# Maturing an antibody Fv against a ParE toxin, one substitution at a time

## The target and its site

The target was the plasmid stabilization system protein ParE from Roseobacteraceae, possibly one domain of it. ParE proteins are best known as the toxin half of bacterial toxin–antitoxin pairs.

Target sequence: MRVVYLRSAAADLRWLRSYYGRVFPDGVPKARAAVRRMESLLLDNPFIGTATHRPEVRRLRIARTPFFVLYRPAPERIEILRVIDSRSLDSTIEAD

The site joined a helix, neighboring strands and the loops between them. The helix offered Arg37, Ser40, Leu41, Leu43 and Asp44. Beside it lay Asn45, Phe47 and Ile48, then Arg58, Leu60 and Arg61, then Ala63 and Arg64, with Pro73, Ala74, Pro75 and Glu76 at one edge. It was a mixed surface: greasy patches, several arginines and a few acids.

The binder was an antibody Fv. Its residues carry the prefix H: (heavy chain) or L: (light chain), numbered sequentially along each chain; residues without a prefix belong to the target.

Starting binder, heavy then light variable domain: VH: QVQLVESGGGVVQPGGSLRLSCAASGFTFSKYNMHWVRQVPGKGLEWVAIIADDGGEKYYADSVQGRFTISRDNSKKTLFLRMNSLRAEDTAVYYCAKKEKKGGGKYYWGQGTLVTVSS VL: DIQMTQSPSTLSASVGDRVTITCRASQGVYNYLAWYQQKPGKAPKLLIYKAFILQSGVPSRFSGSGSGTEFTLTITSLQPEDFATYYCQQRFNKFTFGQGTKVEIK

Each variant was compared with the parent, meaning the best design so far, and replaced it only when predicted to be better. All structures, and all gains, losses and ties below, were computed estimates, not measurements.

## L:valine 29 to isoleucine, L:phenylalanine 92 to tyrosine, L:phenylalanine 95 to threonine

The predicted binding outcome for L:valine 29 to isoleucine, L:phenylalanine 92 to tyrosine and L:phenylalanine 95 to threonine, with the starting design as the point of comparison, was a gain. This variant became the parent. L:Val29, in CDR-L1, had no steady target contact, and neither did its replacement. In CDR-L3, residue 92 grazed Phe47 before and after. The clearest change was at L:95: phenylalanine had packed against Asp44, Asn45 and Pro46, while threonine only brushed Phe47. Contacts were also lost at L:Tyr30 and L:Tyr32, so the contact list does not explain the gain, and the three substitutions cannot be separated.

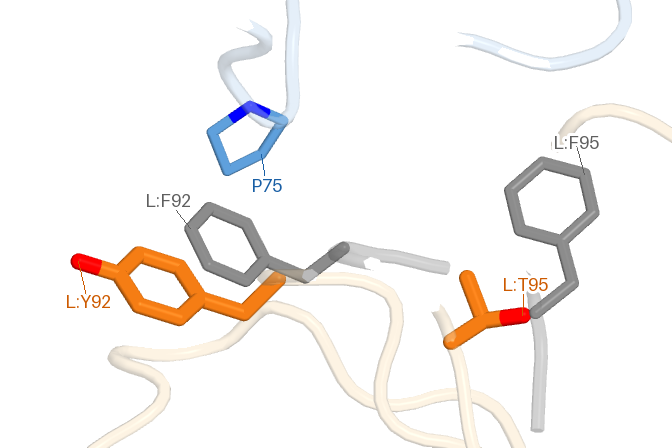
Close-up of L:phenylalanine 95 to threonine and L:phenylalanine 92 to tyrosine, with the old side chains in gray, the new ones in orange and target residue Pro75 in blue; the old binder is laid onto the new pose. These views use one predicted model apiece and draw its polar contacts as dashes; the text counts only contacts that most of the models share.

## H:isoleucine 50 to valine, H:tyrosine 59 to glycine

Honestly, the variant carrying H:isoleucine 50 to valine and H:tyrosine 59 to glycine looked, in prediction, like a large step backward. The parent stayed. Both residues sit in CDR-H2. In the parent, H:Ile50 packed on Leu41 and Asp44, and H:Tyr59 covered Ile48 and Leu60. The variant gave no reliable placement on the target, so its new contacts could not be read. A likely reason is lost hydrophobic cover, since glycine has no side chain to offer Ile48 and Leu60, though the pair was never split.

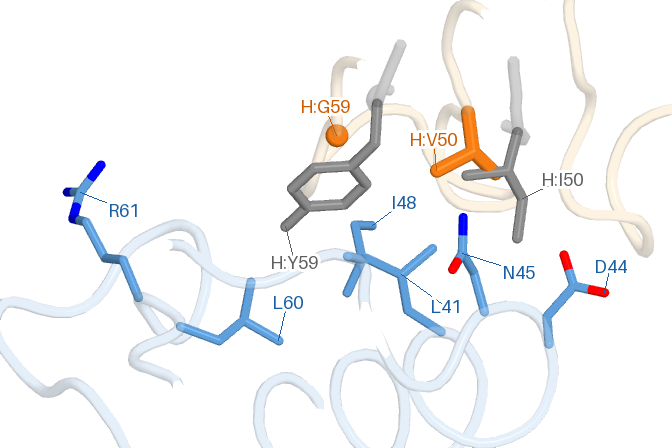
Close-up of H:isoleucine 50 to valine and H:tyrosine 59 to glycine, near Leu41, Asp44, Asn45, Ile48, Leu60 and Arg61.

## H:alanine 52 to methionine, H:glycine 56 to glutamine, H:tyrosine 59 to isoleucine

The complex formed by the target and the binder bearing H:alanine 52 to methionine, H:glycine 56 to glutamine and H:tyrosine 59 to isoleucine was predicted to be far looser than with the parent, which was kept. These CDR-H2 residues had different roles: H:Ala52 packed on Leu41, H:Gly56 lightly touched Arg64, and H:Tyr59 again covered Ile48 and Leu60. The binder's position could not be modelled with confidence. Added bulk at 52 and 56, or the loss of the aromatic ring at 59, may have contributed; the combination hides which mattered.

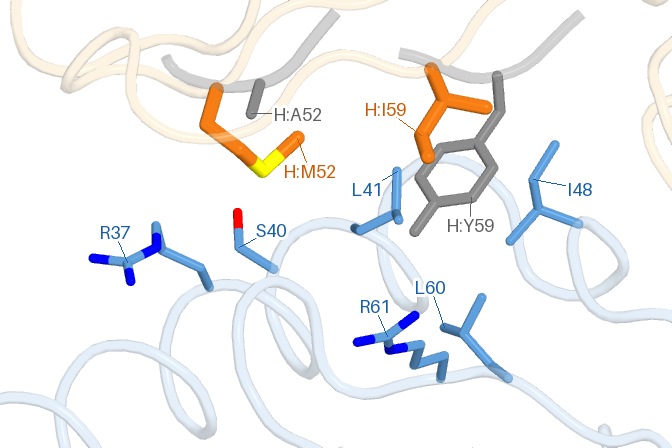
Close-up of H:tyrosine 59 to isoleucine and H:alanine 52 to methionine, near Arg37, Ser40, Leu41, Ile48, Leu60 and Arg61.

## H:asparagine 33 to arginine

Predicted binding after H:asparagine 33 to arginine was far worse than that of the parent, which remained in place. H:Asn33, in CDR-H1, was busy: its side chain hydrogen-bonded to Ser40, to that residue's backbone and to Asp44, while also packing on Leu41 and Asp44. With arginine, no dependable pose emerged. Arginine could in principle pair with the acid Asp44, so charge alone does not predict this failure. Its much greater size is the likelier problem in a spot filled by a compact side chain.

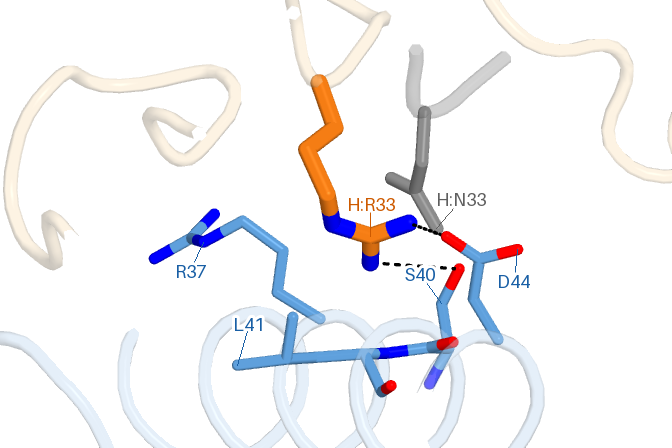
Close-up of H:asparagine 33 to arginine, near Arg37, Ser40, Leu41 and Asp44.

## H:isoleucine 51 to valine

The predicted binding outcome for H:isoleucine 51 to valine, with the parent as the point of comparison, was a large gain. This variant became the new parent. H:Ile51, in CDR-H2, had only grazed Leu41, and the slightly smaller valine made no steady contact at all. Elsewhere, H:Asp53 formed a salt bridge with Arg37, a favorable pairing of opposite charges, but L:Lys94 came close to the like-charged Arg58. Those mixed changes do not account for so large an effect. The substitution was made alone, so the credit is its own even though the cause is unclear.

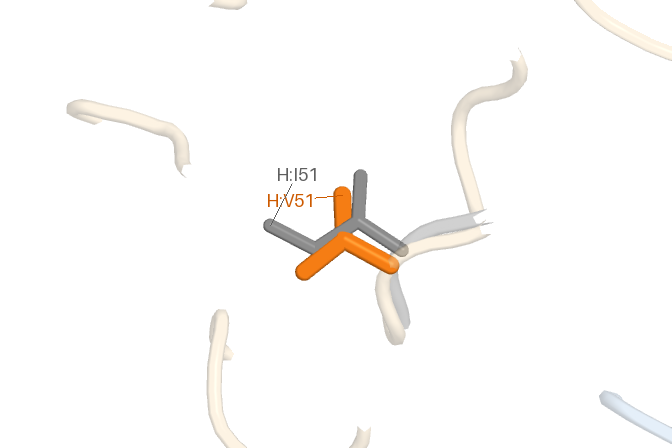
Close-up of H:isoleucine 51 to valine, with no target residue near enough to be drawn.

## L:asparagine 93 to leucine

Honestly, the variant with L:asparagine 93 to leucine looked like a wash in prediction, and the parent stayed. This CDR-L3 residue only skimmed Phe47, whether it was asparagine or leucine. Around it, H:Lys99 gained a hydrogen bond to the backbone of Leu43, and L:Lys94 no longer sat close to Arg58. A polar side chain gave way to a greasy one at little predicted cost, plausibly because neither was deeply engaged.

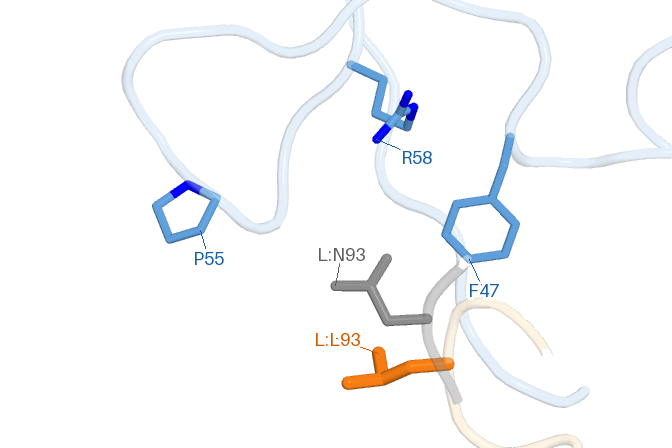
Close-up of L:asparagine 93 to leucine, near Phe47, Pro55 and Arg58.

## H:glutamate 57 to aspartate

The complex formed by the target and the binder bearing H:glutamate 57 to aspartate was predicted to be no different in strength from the parent's, so the parent was kept. In CDR-H2, H:Glu57 had packed on Arg37, Leu41 and Ala63. Aspartate still packed on Leu41 and Ala63 and formed salt bridges with Arg37 and Arg64. H:Tyr59 also gained contacts with Leu41 and the backbone of Arg61, but H:Asp53 lost its salt bridge with Arg37. The shorter acid kept the negative charge, which probably explains why it was tolerated.

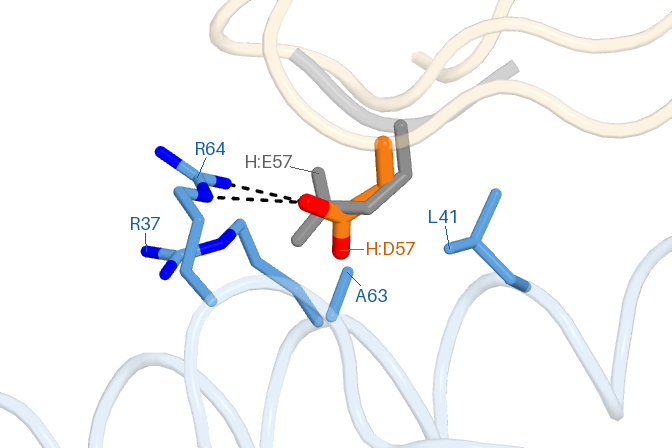
Close-up of H:glutamate 57 to aspartate, near Arg37, Leu41, Ala63 and Arg64.

## H:aspartate 54 to asparagine, L:tyrosine 92 to glutamate

Predicted binding after H:aspartate 54 to asparagine and L:tyrosine 92 to glutamate was worse than that of the parent, which was retained. H:Asp54, in CDR-H2, had formed salt bridges with Arg37 and Arg64; asparagine kept only packing and a hydrogen bond to Arg37. In CDR-L3, L:Glu92 packed on Phe47, which L:Tyr92 had merely grazed. The whole pose shifted, bringing light-chain contacts with Phe47, Pro73 and Pro75 but costing H:Ile50 its packing on Asp44. Losing a negative charge beside two arginines may have hurt, but this pair does not isolate it.

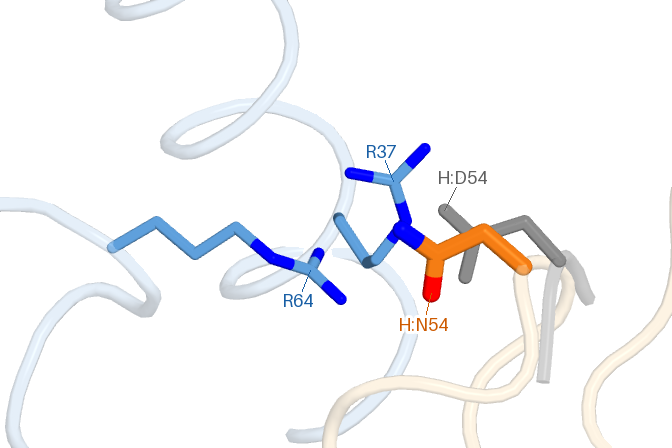
Close-up of H:aspartate 54 to asparagine, near Arg37 and Arg64.

## H:lysine 106 to aspartate, L:lysine 94 to serine

The predicted binding outcome for H:lysine 106 to aspartate and L:lysine 94 to serine, with the parent as the point of comparison, was a gain. This variant was carried forward as the parent. H:106, in CDR-H3, had no steady target contact with either residue. In CDR-L3, L:Lys94 had packed on Phe47 while sitting near Arg58, positive beside positive; serine only touched Phe47 lightly. Relief of that repulsion is a reasonable inference, but the substitution at H:106 came along too and may have shared in the effect.

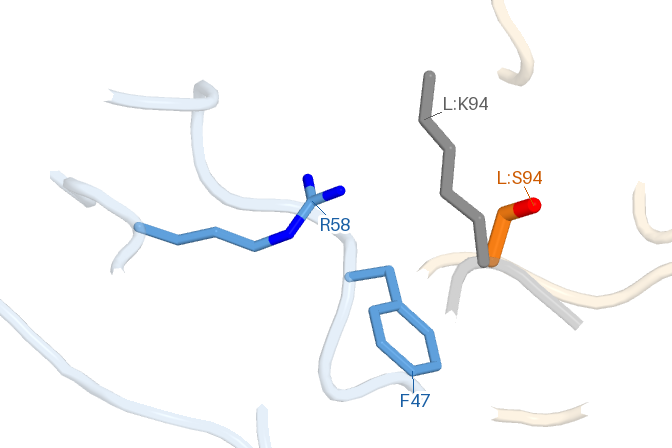
Close-up of L:lysine 94 to serine, near Phe47 and Arg58.

## H:aspartate 54 to asparagine, H:lysine 102 to arginine

Honestly, the variant with H:aspartate 54 to asparagine and H:lysine 102 to arginine looked like a wash in prediction. The parent stayed. Asparagine again gave up the salt bridges with Arg37 and Arg64, keeping its packing on Arg37. H:102, in CDR-H3, had no steady contact as lysine or arginine, and H:Lys99 lost a hydrogen bond to the backbone of Asp44. The retained packing may have softened the loss of charge, though an offsetting effect from H:102 cannot be excluded.

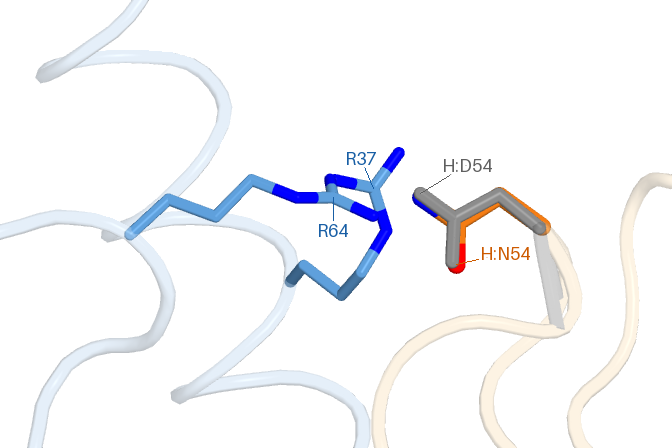
Close-up of H:aspartate 54 to asparagine, near Arg37 and Arg64.

## H:tyrosine 32 to histidine, H:asparagine 33 to aspartate, H:alanine 52 to valine

The complex formed by the target and the binder bearing H:tyrosine 32 to histidine, H:asparagine 33 to aspartate and H:alanine 52 to valine was predicted to be far looser than with the parent, which was kept. H:32, in CDR-H1, had no steady contact before or after. Next to it, H:Asp33 lost the hydrogen bonds and packing of asparagine and was left near Asp44, negative beside negative. In CDR-H2, H:Val52 kept Leu41 but lost Arg37. The pose shifted, and H:His35 lost its contacts with Asp44. Repulsion at Asp44 is a likely contributor, not a proven sole cause.

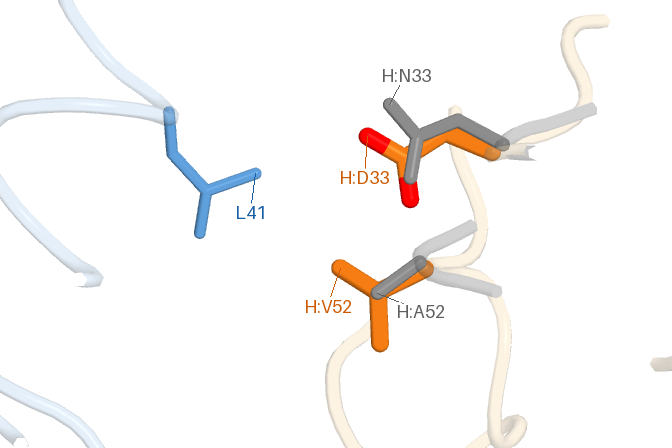
Close-up of H:asparagine 33 to aspartate and H:alanine 52 to valine, near Leu41, with the old binder laid onto the new pose.

## H:glycine 104 to serine, L:threonine 95 to glutamate

Predicted binding after H:glycine 104 to serine and L:threonine 95 to glutamate was worse than that of the parent, which stayed in place. H:104, in CDR-H3, made no steady contact with either residue. In CDR-L3, L:Thr95 had lightly touched Phe47, and glutamate lost even that. So small a change in contacts does not explain the result, and the two substitutions were not tested apart.

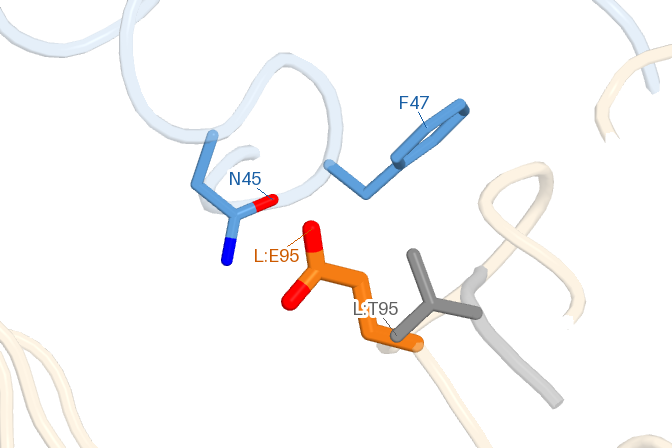
Close-up of L:threonine 95 to glutamate, near Asn45 and Phe47.

## H:glutamate 57 to arginine, L:serine 94 to threonine

The predicted binding outcome for H:glutamate 57 to arginine and L:serine 94 to threonine, with the parent as the point of comparison, was a large loss. The parent was unchanged. H:Glu57 had packed on Leu41 and Ala63 and formed a salt bridge with Arg64, while L:Ser94 barely met Phe47. No trustworthy pose was found for the variant. Reversing the charge at H:57 would set arginine against a target surface already rich in arginine, the likelier source of trouble, although L:94 changed as well.

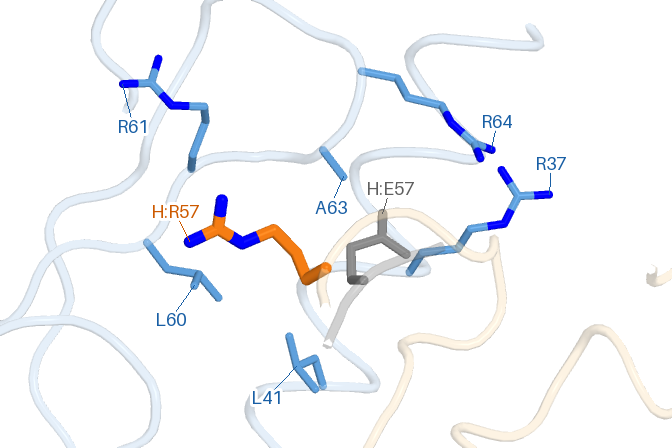
Close-up of H:glutamate 57 to arginine, near Arg37, Leu41, Leu60, Arg61, Ala63 and Arg64.

## H:lysine 31 to serine, H:aspartate 54 to asparagine, H:lysine 102 to arginine

Honestly, the variant with H:lysine 31 to serine, H:aspartate 54 to asparagine and H:lysine 102 to arginine looked like a wash in prediction, so the parent was kept. H:31, in CDR-H1, and H:102 made no steady contact in either form. H:Asn54 once more kept its packing on Arg37 without the salt bridges. L:Asn93 gained packing on Phe47, while L:Lys50 lost its packing on Glu76. These small exchanges may simply have balanced out.

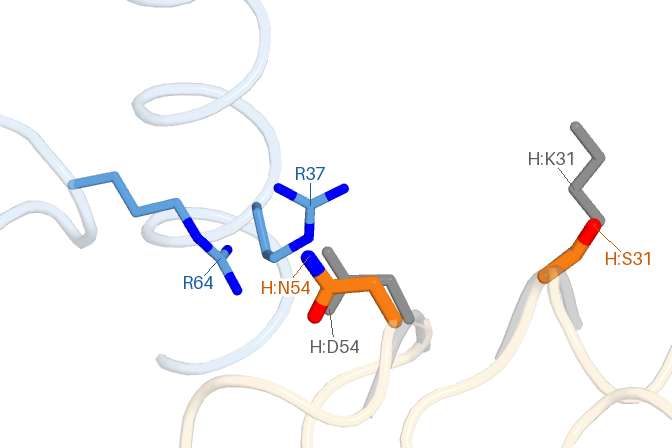
Close-up of H:aspartate 54 to asparagine and H:lysine 31 to serine, near Arg37 and Arg64.

## H:lysine 102 to arginine, L:tyrosine 32 to valine

The complex formed by the target and the binder bearing H:lysine 102 to arginine and L:tyrosine 32 to valine was predicted to be about as tight as the parent's, and the parent stayed. H:102 remained without steady contact. In CDR-L1, L:Tyr32 had packed on Pro75, and valine did the same. H:Lys99 lost its hydrogen bond to the backbone of Asp44. Valine is smaller but still hydrophobic, which probably suited the proline well enough.

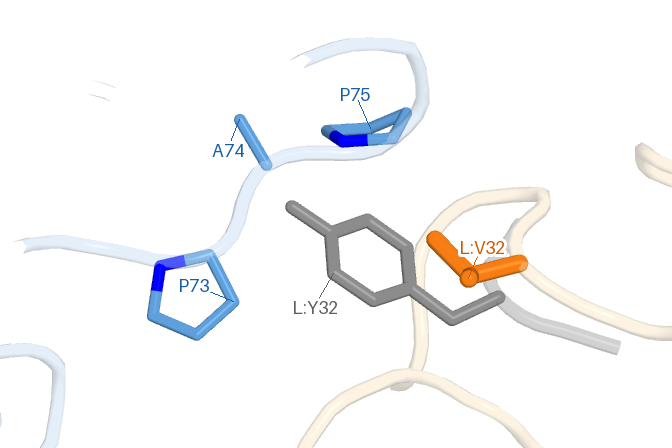
Close-up of L:tyrosine 32 to valine, near Pro73, Ala74 and Pro75.

## L:tyrosine 32 to alanine, L:asparagine 93 to glycine

Predicted binding after L:tyrosine 32 to alanine and L:asparagine 93 to glycine was worse than that of the parent, which was kept. L:Ala32 no longer reached Pro75 steadily. L:Asn93 had used its own backbone to hydrogen-bond to Arg58; glycine only grazed Phe47. L:Tyr30 and L:Ser94 picked up packing on Pro75 and Phe47, but H:Trp47, a framework residue, lost its packing on Ile48. Alanine's small size may have left Pro75 poorly covered, though the change at L:93 could also have mattered.

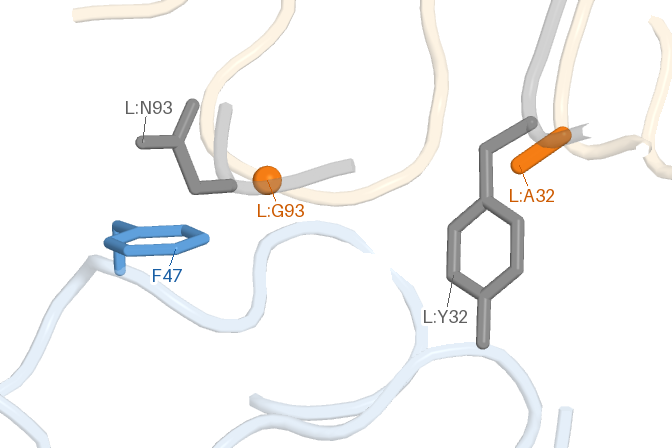
Close-up of L:tyrosine 32 to alanine and L:asparagine 93 to glycine, near Phe47, with the old binder laid onto the new pose.

## The best design

The overall best was the variant that combined H:isoleucine 51 to valine, H:lysine 106 to aspartate, L:valine 29 to isoleucine, L:phenylalanine 92 to tyrosine, L:lysine 94 to serine and L:phenylalanine 95 to threonine. It was predicted to bind far better than the starting design, with a confidently modelled interface.

Final binder, heavy then light variable domain: VH: QVQLVESGGGVVQPGGSLRLSCAASGFTFSKYNMHWVRQVPGKGLEWVAIVADDGGEKYYADSVQGRFTISRDNSKKTLFLRMNSLRAEDTAVYYCAKKEKKGGGDYYWGQGTLVTVSS VL: DIQMTQSPSTLSASVGDRVTITCRASQGIYNYLAWYQQKPGKAPKLLIYKAFILQSGVPSRFSGSGSGTEFTLTITSLQPEDFATYYCQQRYNSTTFGQGTKVEIK

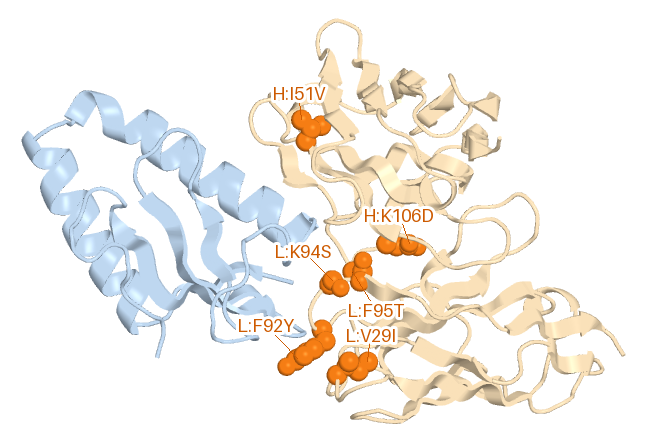
The whole final complex, with the target in pale blue, the binder in pale orange and the side chains that differ from the start as orange spheres.

## What this target wants from a binder

The predictions favor a heavy chain that carries most of the interface. At H:33 they favor a compact, neutral, polar side chain facing Ser40 and Asp44: arginine alone failed badly, and aspartate failed in company. H:His35 and H:Lys99 also engaged Asp44 but were never varied. H:50 and H:59 supplied hydrophobic cover for Leu41, Ile48 and Leu60, and tyrosine at H:59 looks worth keeping, though both of its replacements were tested in combinations. Small alanine at H:52 also looks safest, with the same caution.

Facing Arg37 and Arg64, the predictions favor acids. At H:57, aspartate served about as well as glutamate, while arginine appeared in a badly failing pair. H:54 was more forgiving: asparagine tied in two combinations and lost in one. At H:51, valine was clearly favored over isoleucine, for reasons the contacts do not show.

On the light chain, L:32 seems to need enough hydrophobic bulk to cover Pro75, with tyrosine or valine preferred to alanine. L:Lys50 paired with Glu76 and was left untouched. At L:93, leucine matched asparagine. Near Phe47 and Arg58, the predictions favor modest, uncharged residues at L:94 and L:95, though the evidence comes from combined changes. Above all, they advise against placing positive charge beside the arginines, negative charge beside Asp44, or excess bulk at H:33.